# Designing a minibinder for a DUF6916 protein

The target is a DUF6916 domain-containing protein from Alphaproteobacteria, or possibly one domain of it.

Target sequence: MTALSLSDFTAGAVYDVAAGDAVFPLTLDRVQALADSGREGGAFRLEFVGPDAPVLPQAIYRFAGAGDAHEIFIVPIARDAGGVRYEAVFY

Starting binder, 64 residues: DEFERVVEAFRRAGLTVYGVELKPLLYDEDRDRYYLIVQVYYKDKDGNPAEAAVRVDEDQLRRR

The target's site offers nonpolar A59, I60, F73, V75 and V89 on strands, alongside polar R30, Q32, R45 and E87, while loops contribute L34, Q58 and Y91. All structures and binding effects here are computed predictions, not experimental findings. Below, residues belong to the binder unless marked as the target's.

## Round 1

Problem: Helix residue F10 rests on target I60 and F73, and strand residue V54 on target F73. Does F to L at position 10, with V to W at position 54, strengthen binding?

Solution: No; predicted binding roughly matches the start, which remains the incumbent, our best design so far. L10 keeps only target I60, while W54 reaches target F73 and V75, perhaps compensating.

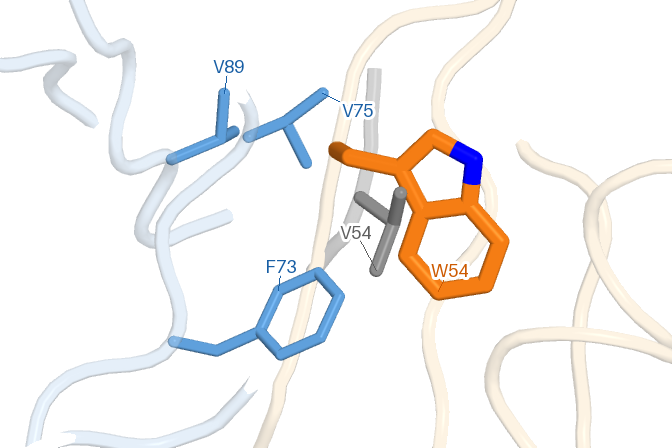
V to W at position 54 beside target F73, V75 and V89, with the old side chain gray, the new orange and target residues blue. Only one of the repeated predictions is pictured each time, with dashes for its possible hydrogen bonds; only those that persist from model to model count as bonds in the text.

## Round 2

Problem: Loop residue K23 leans on target Y91. Does K to R at position 23, with F to L at position 10 again, gain or lose affinity?

Solution: Neither; modelled affinity is conserved. L10 touches target I60 and F73, and R23 keeps target Y91 while hydrogen-bonding to the backbone of target S37, without evident benefit.

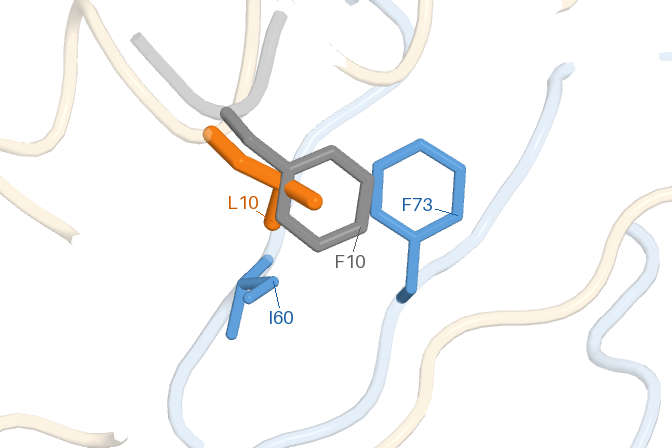
F to L at position 10, beside target I60 and F73.

## Round 3

Problem: Loop residue R31 lies near like-charged target R45, and strand residue I37 contacts target Y91. What is your estimate for R to S at position 31 with I to E at position 37?

Solution: Binding weakens greatly, by this estimate, and no reliable pose emerges. Burying a charge against target Y91 may be responsible, though neither substitution is tested alone.

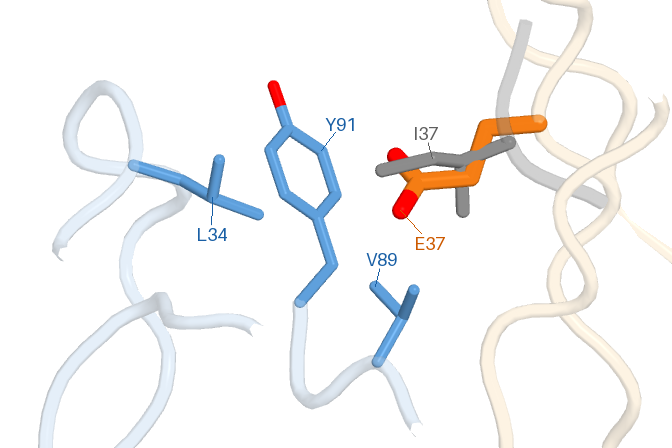
I to E at position 37, overlaid on the incumbent's pose beside target L34, V89 and Y91.

## Round 4

Problem: Helix residue A9 meets target Q58 and F73; strand residue E51 has no stable partner. Does A to Y at position 9, with E to M at position 51, bring stronger binding?

Solution: No, predicted binding weakens sharply, and the binder's placement is uncertain. Tyrosine may be too large for alanine's space.

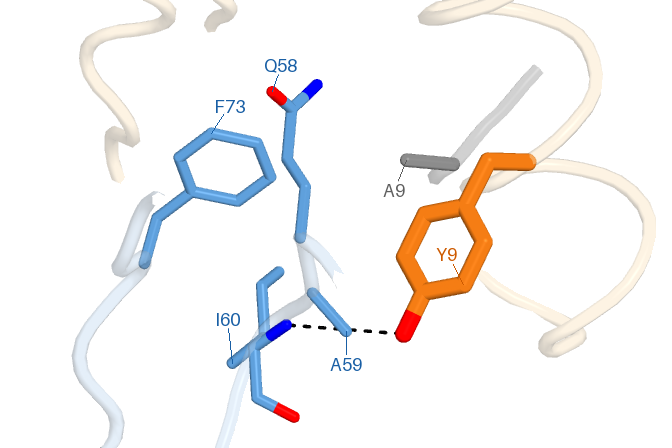
A to Y at position 9, beside target Q58, A59, I60 and F73.

## Round 5

Problem: Strand residue R55 forms a salt bridge with target E87, near target R45. Does R to Q at position 55 gain or lose affinity?

Solution: Neither; computed affinity is conserved. Q55 still lies against target E87, and losing attraction and repulsion together may cancel out.

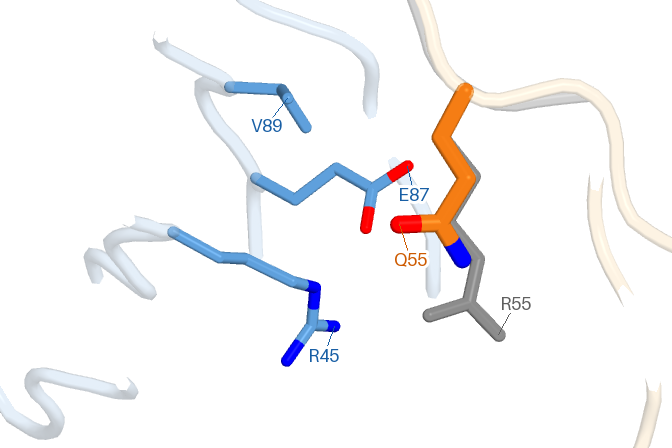
R to Q at position 55, beside target R45, E87 and V89.

## Round 6

Problem: Strand residue A52 grazes target F73, and R55 still pairs with target E87. Would you expect A to L at position 52, with R to W at position 55, to strengthen, weaken or preserve binding?

Solution: It weakens, by this estimate. Added bulk could crowd the interface, but there is no dependable pose to check.

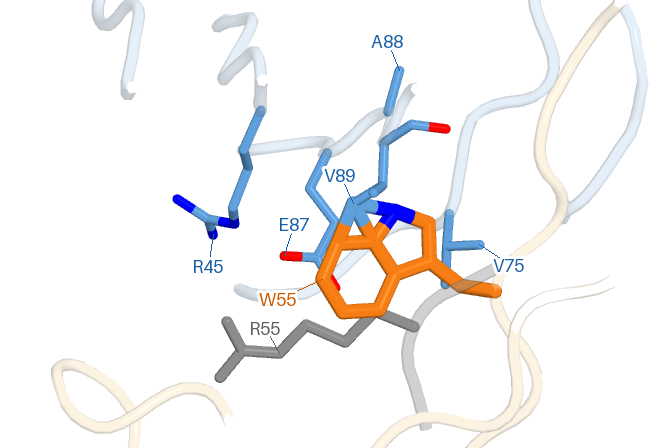
R to W at position 55, beside target R45, V75, E87 and V89.

## Round 7

Problem: Strand residue A53 sits against target V89. Does A to L at position 53 improve on the incumbent?

Solution: No, predicted binding is far weaker, with no trustworthy pose. This lone substitution suggests a fit too close for leucine.

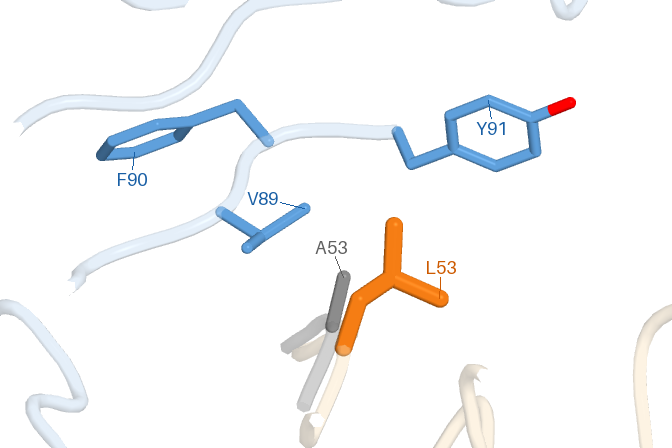
A to L at position 53, overlaid on the incumbent's pose beside target V89, F90 and Y91.

## Round 8

Problem: F10 covers target I60 and F73, while its helix neighbor R11 makes no lasting contact. Does F to L at position 10, with R to D at position 11, gain or lose affinity?

Solution: It loses predicted affinity, and the pose is unresolved. Since L10 is tolerated in earlier pairings, suspicion falls on the charge reversal.

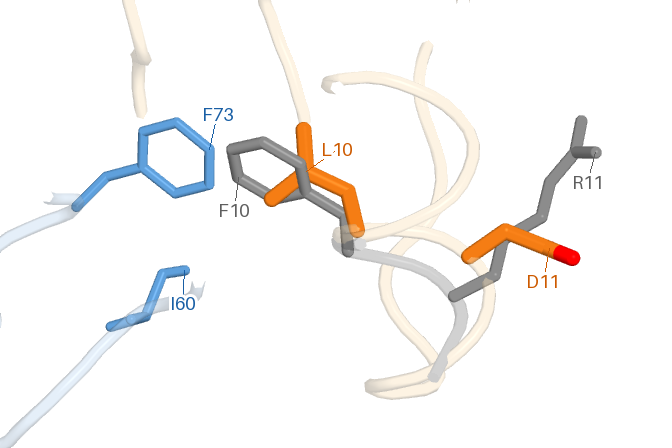
F to L at position 10 and R to D at position 11, with target I60 and F73.

## Round 9

Problem: Loop residue D30 forms a salt bridge with target R30, and V54 touches target F73. What is your estimate for D to E at position 30 with V to T at position 54?

Solution: Binding strengthens, by this estimate, and both substitutions carry forward. Both contacts persist, while V6 now meets target F73 and R55 rests against target R45. R31 no longer sits near target R45, so the longer glutamate may ease repulsion by shifting the loop, but either substitution could be responsible.

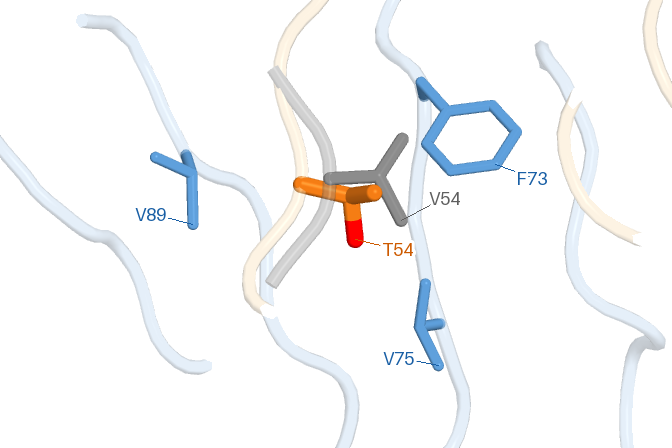
V to T at position 54, beside target F73, V75 and V89.

## Round 10

Problem: Helix residue A13 has no consistent target contact. Does A to Q at position 13 bring stronger binding?

Solution: Yes, stronger binding is predicted, and Q13 joins the incumbent. It lies against target A59 and I60 and hydrogen-bonds to the latter's backbone. Glutamine apparently spans a gap that alanine cannot, bringing its amide to a polar partner.

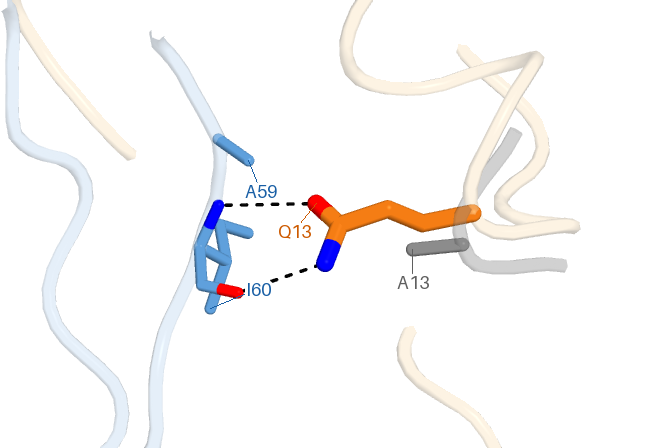
A to Q at position 13, beside target A59 and I60.

## Round 11

Problem: Strand residue Y27 does not regularly touch the target. Does Y to F at position 27 gain or lose affinity?

Solution: Neither; expected affinity is conserved. F27 also stays off the interface, so the hydroxyl seems dispensable.

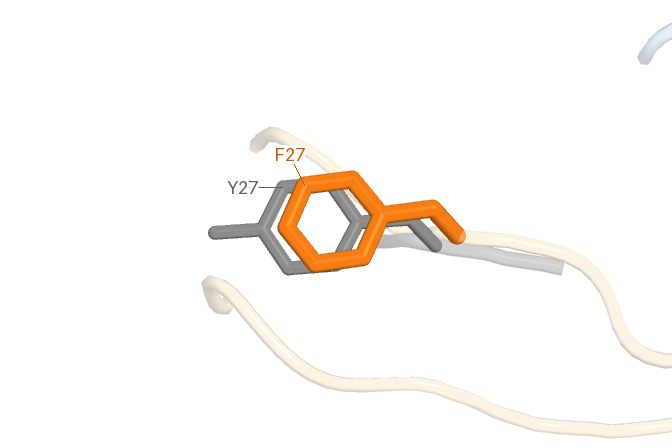
Y to F at position 27, with no target residue near enough to draw.

## Round 12

Problem: A9 now contacts target Q58, and I37 target Y91. How would you expect A to V at position 9, with I to A at position 37, to affect binding?

Solution: It weakens greatly, by this estimate. V9 adds target A59 and A37 still touches target Y91, but L26 leaves that ring, E30 loses its salt bridge and R5 its backbone hydrogen bond to target Q58. The size changes may shift the whole binder.

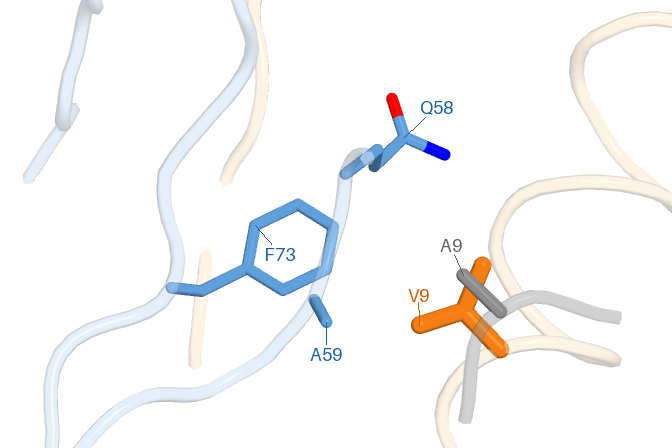
A to V at position 9, beside target Q58, A59 and F73.

## Round 13

Problem: Helix residue R5 makes a backbone hydrogen bond to target Q58. Does R to S at position 5 tighten binding?

Solution: No; predicted binding matches the incumbent's. S5 keeps that bond and adds another to target Q58, perhaps merely replacing one with water.

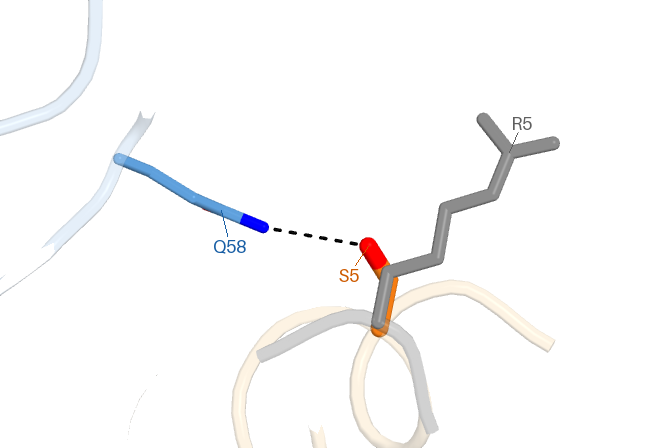
R to S at position 5, beside target Q58.

## Round 14

Problem: Strand residue Y42 presses against target I60. Does Y to K at position 42 gain or lose affinity?

Solution: It loses much of its computed affinity, and no convincing pose remains. Charged lysine is probably a poor replacement for a ring covering a nonpolar side chain.

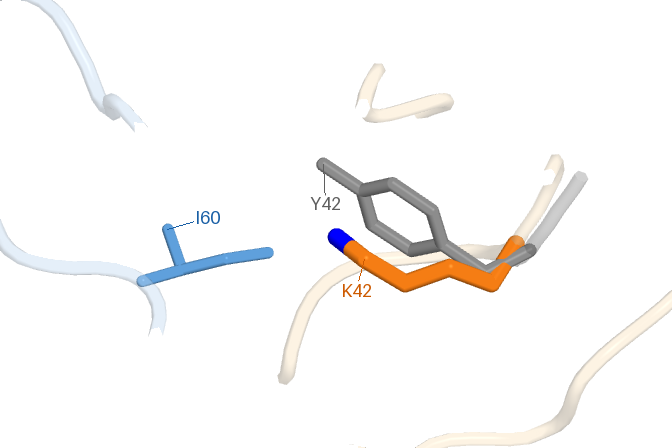
Y to K at position 42, beside target I60.

## Round 15

Problem: Helix residue F3 lacks a stable target partner; strand residue Q39 hydrogen-bonds to the backbone of target Y91. What is your estimate for F to L at position 3 with Q to M at position 39?

Solution: Binding strengthens, by this estimate, and both enter the incumbent. L3 stays off the interface, while M39 trades the hydrogen bond for packing against target Y91. Flexible, nonpolar methionine suits an aromatic neighbor, making it the likelier contributor, though it is not tested alone.

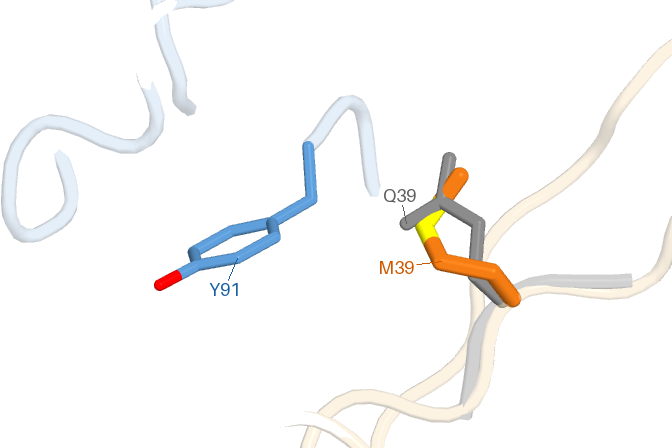
Q to M at position 39, beside target Y91.

## Round 16

Problem: F10 spans target I60 and F73, and strand residue Y35 brushes target L34. Does F to A at position 10, with Y to A at position 35, bring stronger binding?

Solution: No, modelled binding falls steeply. A10 scarcely reaches target I60, A35 has no lasting contact, and R5 and A9 release target Q58. Removing the phenyl ring plausibly unseats the helix.

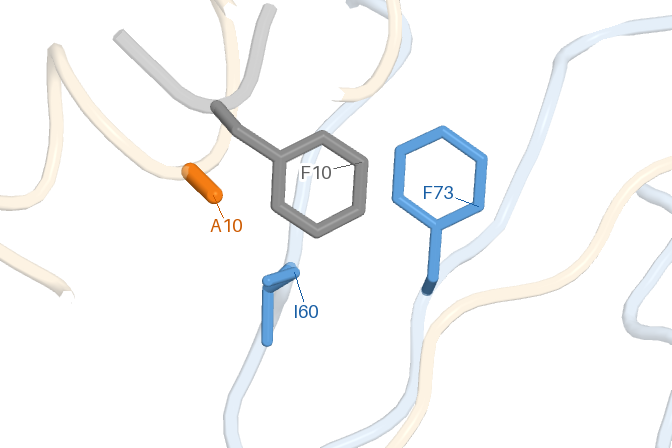
F to A at position 10, beside target I60 and F73.

## Round 17

Problem: Strand residue L26 contacts target Y91, and F10 retains its two partners. Does F to I at position 10, with L to Y at position 26, gain or lose affinity?

Solution: It loses predicted affinity heavily. I10 keeps only target I60, T54 loses target F73, and Y26 moves to target L34. Poorer packing at either aromatic target residue could explain this.

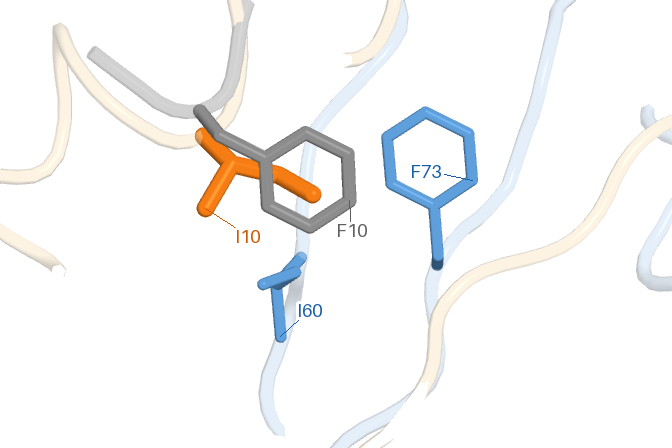
F to I at position 10, beside target I60 and F73.

## Round 18

Problem: L26 rests on target Y91, while strand residue V56 has no regular target contact. What do you expect from L to Y at position 26 with V to I at position 56?

Solution: Binding weakens greatly, by this estimate. Y26 abandons target Y91 for target L34 and a hydrogen bond to target Q32; I56 gains no contact. Two large losses sharing Y26 implicate it, without isolating it.

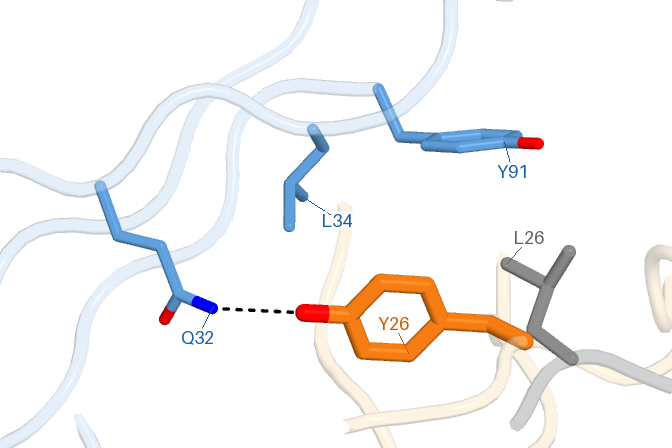
L to Y at position 26, beside target Q32, L34 and Y91.

## What the target wants

The best design comes from round 15. It carries L3, Q13, E30, M39 and T54, and is predicted to bind far better than the start, with a confidently modelled interface.

Final sequence: DELERVVEAFRRQGLTVYGVELKPLLYDEERDRYYLIVMVYYKDKDGNPAEAATRVDEDQLRRR

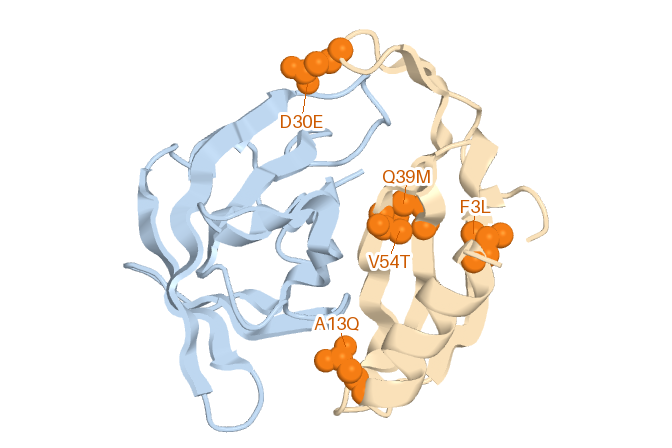
The final complex, with the target pale blue, the binder pale orange and substituted side chains as orange spheres.

The predictions favor covering two nonpolar patches. Around target I60 and F73, they favor aromatic F10 and Y42, with compact T54 alongside and Q13 reaching the target backbone; leucine can be tolerated at position 10. Around target Y91, they favor aliphatic L26, I37 and M39. At the edges, E30 pairs with target R30 and R55 with target E87, although glutamine serves about equally at position 55.

They also favor keeping position 53 small and avoiding lysine at 42. Less certainly, because the evidence comes from paired substitutions, they discourage bulk at 9, alanine or isoleucine at 10, aspartate at 11, tyrosine at 26, and a charged or tiny side chain at 37.